# Editing a minibinder against a SET domain methyltransferase

The binder covers two neighbouring surfaces of a SET domain-containing protein-lysine N-methyltransferase from Pseudomonadota. Its N-terminal loop lies along a group of cysteine-bearing target loops, while its two helices rest on a target helix with exposed hydrophobic side chains. All structures and outcomes here are computed, and they describe predicted interface quality without any experimental support.

Target sequence: MNHTLYPRSFLDRCKPSGEALRQLPSRSALTKRTTEECGVGIYARRPFHRGELIGSFLALEINEVNQHSLQRAPGDYLYDPYFVGYLLHSCDPNVVLDMHQQTVYCLRNIAAGEPLMMDYASTEDSLFRQFPCACGAPNCRQWVTGRAEPVNSEGWLFLTGQLIAPPAGILPAASN

Starting binder: MESFNYKHGGKFSKKQKAYWEIIEVFAPLIERFKENGLSDEKIEEIAKLLAKYARELVEELFK

Folding the sequences together gives this model.
Amino acid sequence: MNHTLYPRSFLDRCKPSGEALRQLPSRSALTKRTTEECGVGIYARRPFHRGELIGSFLALEINEVNQHSLQRAPGDYLYDPYFVGYLLHSCDPNVVLDMHQQTVYCLRNIAAGEPLMMDYASTEDSLFRQFPCACGAPNCRQWVTGRAEPVNSEGWLFLTGQLIAPPAGILPAASN
Amino acid sequence: MESFNYKHGGKFSKKQKAYWEIIEVFAPLIERFKENGLSDEKIEEIAKLLAKYARELVEELFK
């Protein structure tokens, strides 16, 4: 039978508690998958119901952001290249993370084959790289930032060219 | 390990992807002008021109 998403070497480095170990997601429930449109994401192999604990996640502590890190607190980042580091973004997410407890909960029903999607602004003050979004949600922000940073120059140009009027003053000041 | 890709569960059109690729090239120019001390008003004018040209380039590519 399939084991967890994590290889033995990562388990040995993280040394999870017995409870965390029992709550790790199995490969029968989740899979890491690549698509042309979205790149690498984590996909459900079975349904999940709203409120369900999808699982615990493991991570190494790191001091700087990268493409796959998640912020636990300012200056305090977790790196998980097997599970939560590859969650996709949605402005209407279907999962939420507890970065202190290192758990993932289902926010709304997820069908088999559907990607797990979090709101990156729910954890990140600043993103490694801001990016455009076409998640299709009614509340889609079109351009995704962390929760504590302004839209950058790339984002301003993106929004302007999509014929979406960016808010006045979203460009950083010239001196800063 | 993983290539830098879109990070959401939706789809961009081919034109939107092309536009973002062009903007990725143009955005560093905005940063250089800010570093060179151009006023916010001038930066905004230039940014509007670059966005306009990016749209026109996309339309030309898809003729």

## Step 1: Y6->W

Y6->W underperforms the starting design in silico and is dropped. In the binder's loop, tyrosine only grazes target E37, C38 and G39, whereas the larger tryptophan rests against them. Elsewhere, binder K7 loses target F131, binder H8 loses target A134, and binder K34 gives up its hydrogen bond to target S153. The local gain may come at the cost of the wider fit.

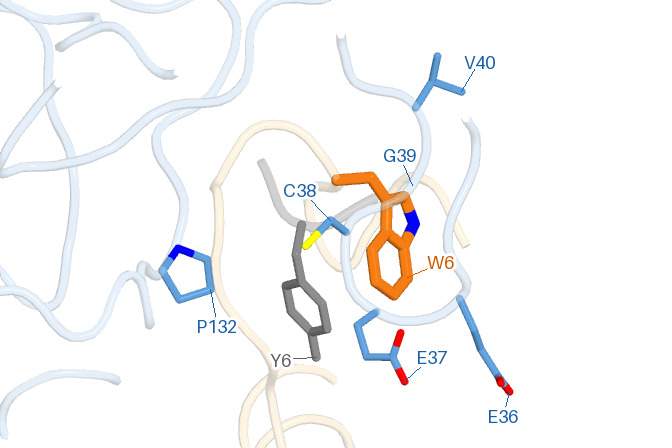
Binder edit Y6->W, with the old side chain in gray, the new one in orange, and target residues including E37, C38 and G39 in blue. Throughout, dashed lines are the polar contacts of just the one model drawn; the text goes by what most predictions agree on, which may be fewer bonds.

## Step 2: E2->M, F4->M and K34->M

Together, E2->M, F4->M and K34->M are predicted to be severely damaging, so the starting design stays. Beforehand, loop residues E2 and F4 lie against target Y86 and R129 respectively, and K34 in helix 1 donates a hydrogen bond to target S153, which methionine cannot do. The edited binder cannot be placed reliably, leaving the responsible edit unknown.

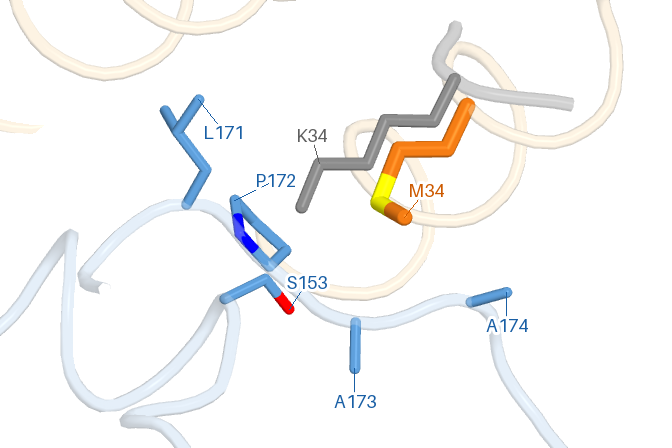
Binder edit K34->M, shown with target S153, L171 and P172.

## Step 3: H8->S and W20->F

With H8->S and W20->F, the binder outperforms the start in silico and becomes the best design so far. Loop residue H8 touches target C133 and A134; serine sits against F131 and C133 and hydrogen-bonds to the A134 backbone. Next door, binder G9 gains a backbone hydrogen bond with target C135.

In helix 1, F20 keeps tryptophan's contact with target P132, loses F158 and the hydrogen bond to E154, and reaches W143. Smaller side chains may let the backbones approach more closely, though neither edit is tested alone.

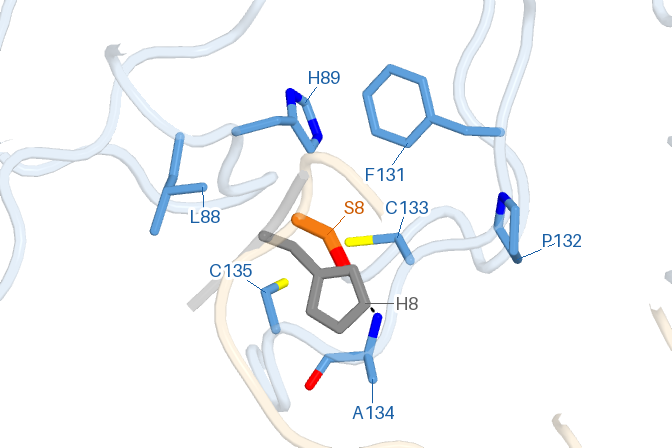
Binder edit H8->S, shown with target F131, C133, A134 and C135.

## Step 4: E24->G and K48->E

The pair E24->G and K48->E is predicted to weaken binding relative to the best design so far and is discarded. Glycine relieves a like-charge approach to target E154 but removes the salt bridge to target R129, and it tends to destabilize helices. Position 48, in helix 2, contacts target W156 with either charge. The lost salt bridge is a plausible cause, as is the loss of binder G9's bond to target C135.

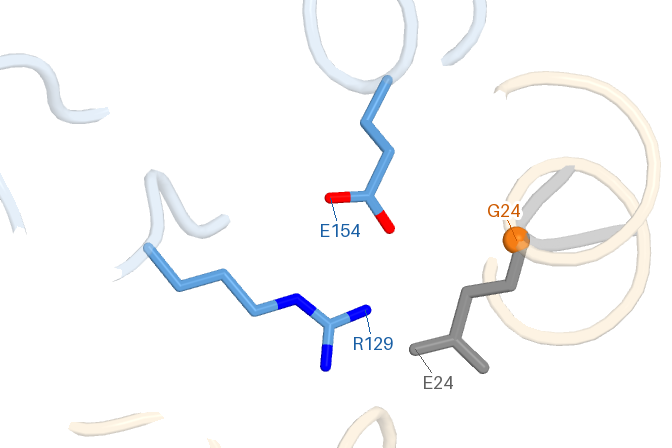
Binder edit E24->G, shown with target R129 and E154.

## Step 5: K34->M, I43->W and R55->H

Combining K34->M, I43->W and R55->H is predicted to be strongly deleterious, and none is kept. Binder K34 hydrogen-bonds to target S153 and the I170 backbone, while methionine finds no lasting partner. In helix 2, I43 is barely engaged; tryptophan reaches target W156, but binder A47 loses that contact. H55 trades arginine's bond to the target T160 backbone for one to G161. Lost polar anchoring may outweigh the new packing.

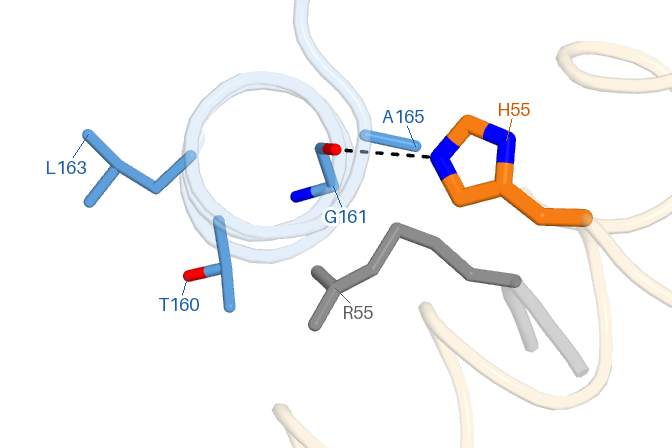
Binder edit R55->H, shown with target T160, G161 and A165.

## Step 6: S8->R

S8->R alone is predicted to weaken binding sharply, so serine stays. The packing against target F131 and C133 and the bond to the A134 backbone give way to glancing contacts, including target L88 and H89. The site probably lacks room for such a long, charged side chain.

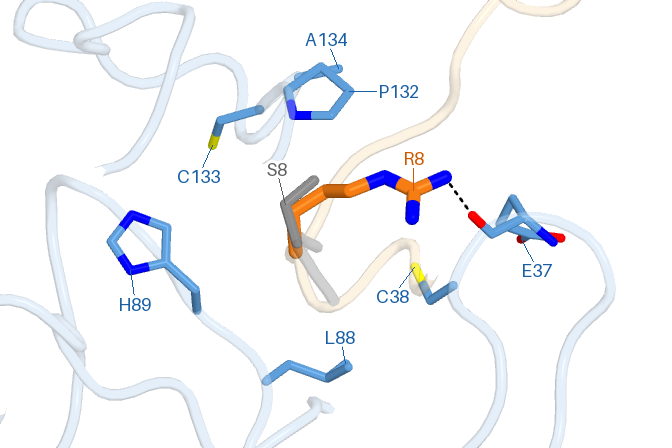
Binder edit S8->R, shown with target L88, H89, C133 and A134.

## Step 7: N5->L, K34->M and R55->Q

The variant with N5->L, K34->M and R55->Q underperforms in silico and is set aside. Loop position 5, previously free, only brushes target P132. M34 again lacks lysine's hydrogen bonds, and Q55 bonds to the backbone of target G161 instead of T160. Binder G9 also loses its bond to target C135, so several losses could contribute.

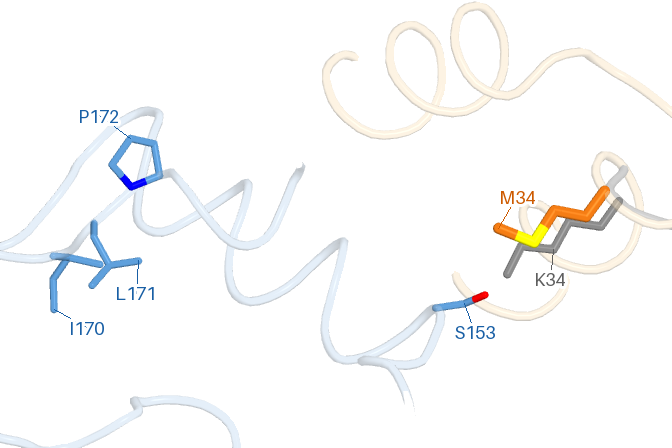
Binder edit K34->M, shown with target S153, I170 and L171.

## Step 8: Y6->P

Y6->P is predicted to be neutral and is not adopted. Tyrosine skims target C38 and F131, and proline skims C38 and P132. Binder K7 gains target Q67 while binder S8 loses target F131. The tyrosine ring appears to contribute little here.

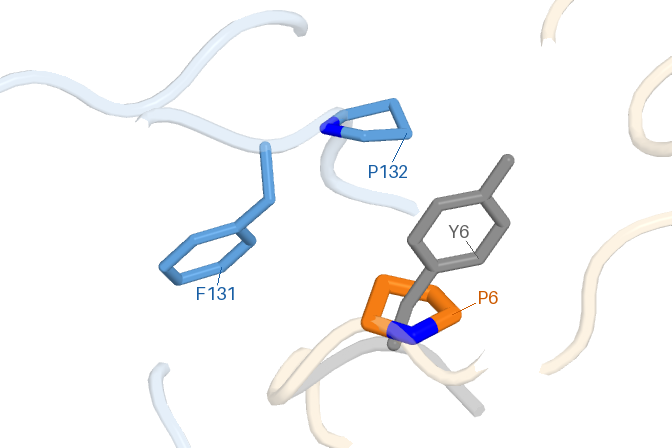
Binder edit Y6->P, shown with target F131 and P132.

## Step 9: K7->P

K7->P is predicted to be deleterious, and lysine remains. Both residues make a backbone hydrogen bond with target H89 and lie against Y120 and F131. Binder F20 shifts from target W143 to F158, but the contacts offer no clear explanation.

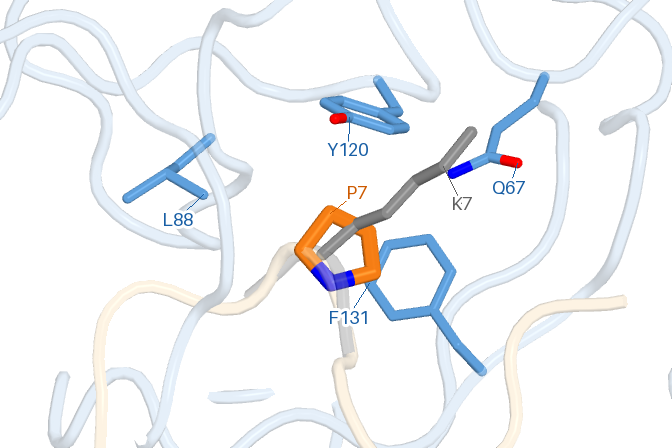
Binder edit K7->P, shown with target Q67, Y120 and F131.

## Step 10: K7->M and K11->R

The loop edits K7->M and K11->R underperform by a wide margin in silico and are rejected. M7 keeps the backbone bond with target H89 and the contact with F131, but exchanges Y120 for Q67. R11 adds a salt bridge to target E37, which lysine already touches. Leaving the ring of target Y120 may matter, although these modest changes do not account for so large a drop.

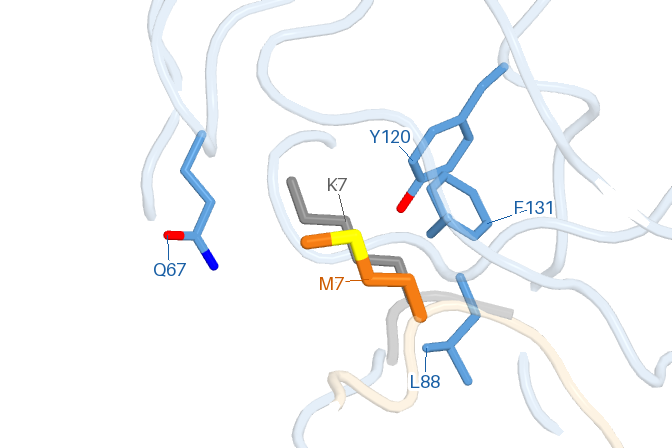
Binder edit K7->M, shown with target Q67, Y120 and F131.

## Step 11: E31->R, E44->D and R55->G

As a set, E31->R, E44->D and R55->G are predicted to be highly damaging and go no further. Before the edits, binder E31 hydrogen-bonds to target S153, binder E44 leans on target W156, and binder R55 bonds to the target T160 backbone. Afterwards, no trustworthy binding arrangement emerges. The charge reversal, the shorter acid or the glycine in helix 2 could each be responsible.

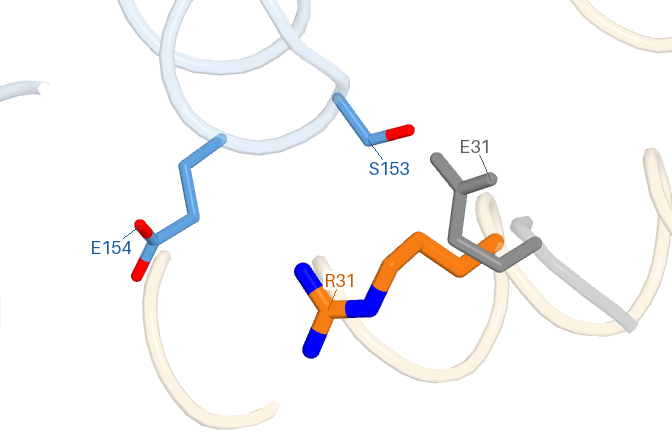
Binder edit E31->R, shown with target S153 and E154.

## Step 12: Q16->R, I23->V and I30->V

Q16->R, I23->V and I30->V, all in helix 1, are predicted to strengthen binding and are carried forward. Where glutamine hardly reaches target Q162, arginine hydrogen-bonds to Q142 and Q162 and lies against F158. V23 retains target E154 and L157 but releases F158, which binder F20 picks up. V30 draws back from target S153 and L157. Arginine's reach is an appealing explanation, but its effect cannot be separated from that of the valines.

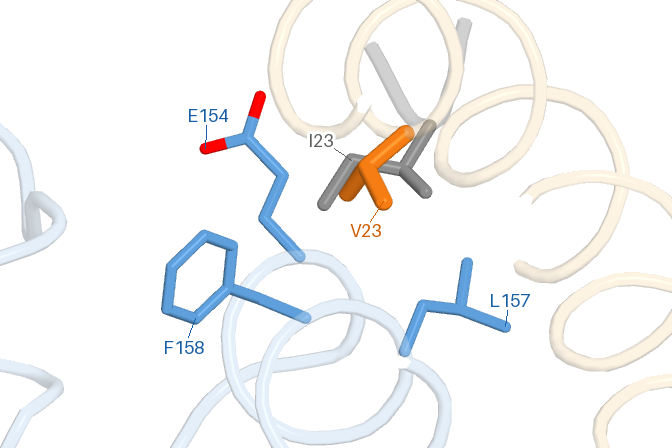
Binder edit I23->V, shown with target E154, L157 and F158.

## Step 13: Y19->L

Y19->L is predicted to be advantageous and joins the best design so far. This helix 1 position gives up hydrogen bonds to the backbone of target L157 and G161 while staying against F158, G161 and Q162. Binder V23 now reaches target F158, and binder A51 reaches target L157. The smaller leucine seems to allow closer hydrophobic packing that outweighs the lost bonds.

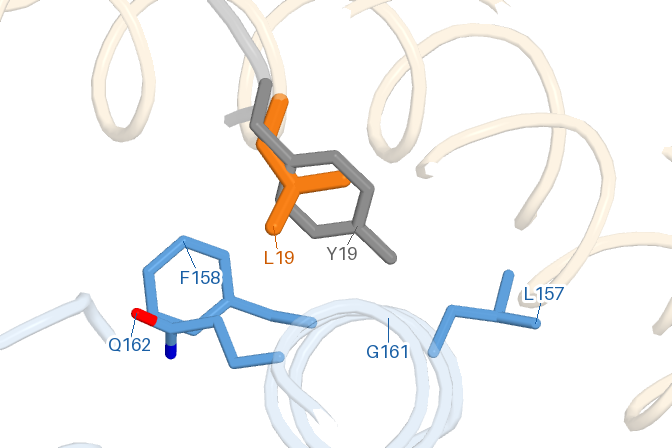
Binder edit Y19->L, shown with target L157, F158, G161 and Q162.

## Step 14: K7->P, F12->L and K48->L

K7->P, F12->L and K48->L are predicted to be tolerated, without a gain, and are not retained. P7 lacks lysine's bond to the target Q67 backbone, L12 keeps target P132 and A134 but loses C133, and L48 still meets target W156. Proline alone underperforms in step 9, so its companions or the changed background may offset its cost.

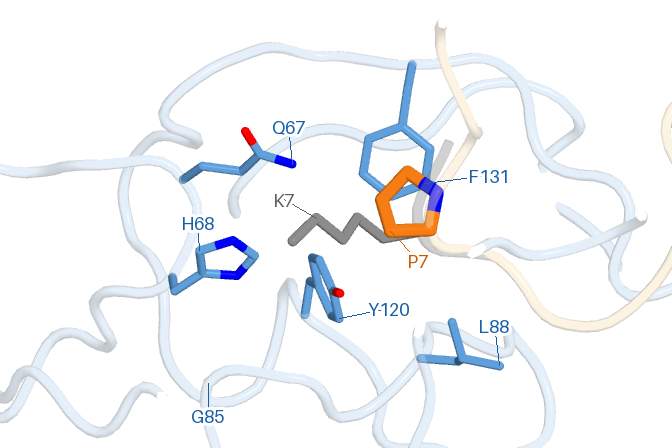
Binder edit K7->P, shown with target Q67, H68, Y120 and F131.

## Step 15: N5->T and E35->K

With N5->T and E35->K, the binder roughly matches the best design so far in silico, and neither edit is kept. Loop position 5 loses only faint contact with target C38 and G39. Position 35 in helix 1 has no stable target partner with either charge, which probably explains the indifference.

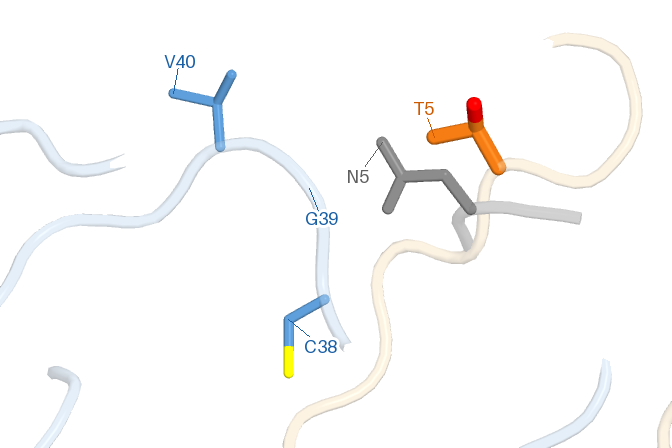
Binder edit N5->T, shown with target C38, G39 and V40.

## Step 16: K11->V, F26->Y and L50->Q

The combination of K11->V, F26->Y and L50->Q is predicted to weaken binding and is dropped. Binder position 11 still touches target E37, now without a complementary charge, and binder G9 loses its bond to target C135. Positions 26 and 50 barely meet target L157 before or after, so their added polarity may instead disturb packing between the binder's helices.

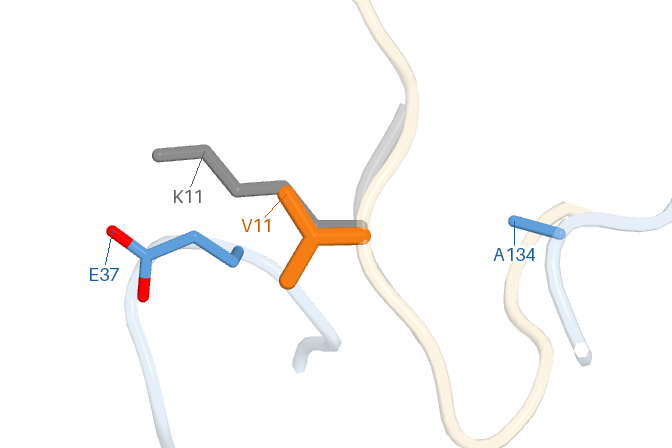
Binder edit K11->V, shown with target E37 and A134.

## The resulting design

The overall best design comes from step 13 and carries H8->S, Q16->R, Y19->L, W20->F, I23->V and I30->V. It far outperforms the start in silico, and its interface is confidently predicted.

Final binder: MESFNYKSGGKFSKKRKALFEIVEVFAPLVERFKENGLSDEKIEEIAKLLAKYARELVEELFK

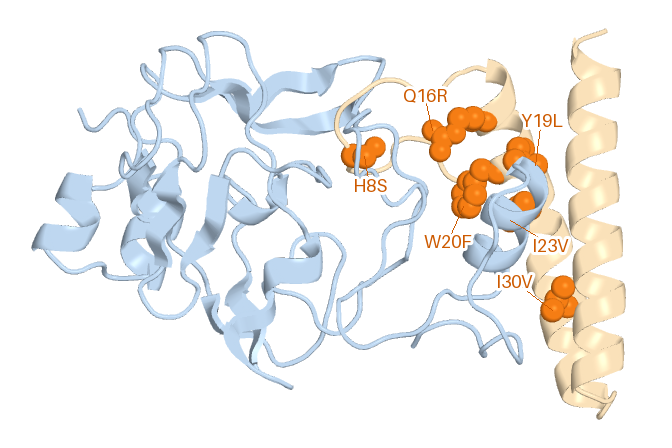
The whole final complex, with the target in pale blue, the binder in pale orange, and side chains that differ from the start as orange spheres.

## What this target wants from a binder

In the binder's loop, the predictions favor backbone pairing with target H89 and C135. They prefer lysine at position 7, against target Y120 and F131, and a small polar residue at 8, followed by glycine. A hydrophobic side chain at 12 covers target P132 and A134.

In helix 1, they favor moderately sized hydrophobic residues at 19, 20 and 23 around target F158, with leucine at 19 the only gain shown by a single edit. Polar partners flank this patch: binder R16 for target Q142 and Q162, binder E24 for target R129, and binder E31 for target S153. In helix 2, positions 47, 48 and 51 cover target W156, L157 and T160, with alanine at 47 and 51.

The predictions argue against tryptophan at binder position 6 and especially arginine at 8, and proline at 7 is neutral at best. Every variant replacing binder K11, E24, E31, K34 or R55 also underperforms, although always alongside other edits, so keeping these charged residues is the cautious choice.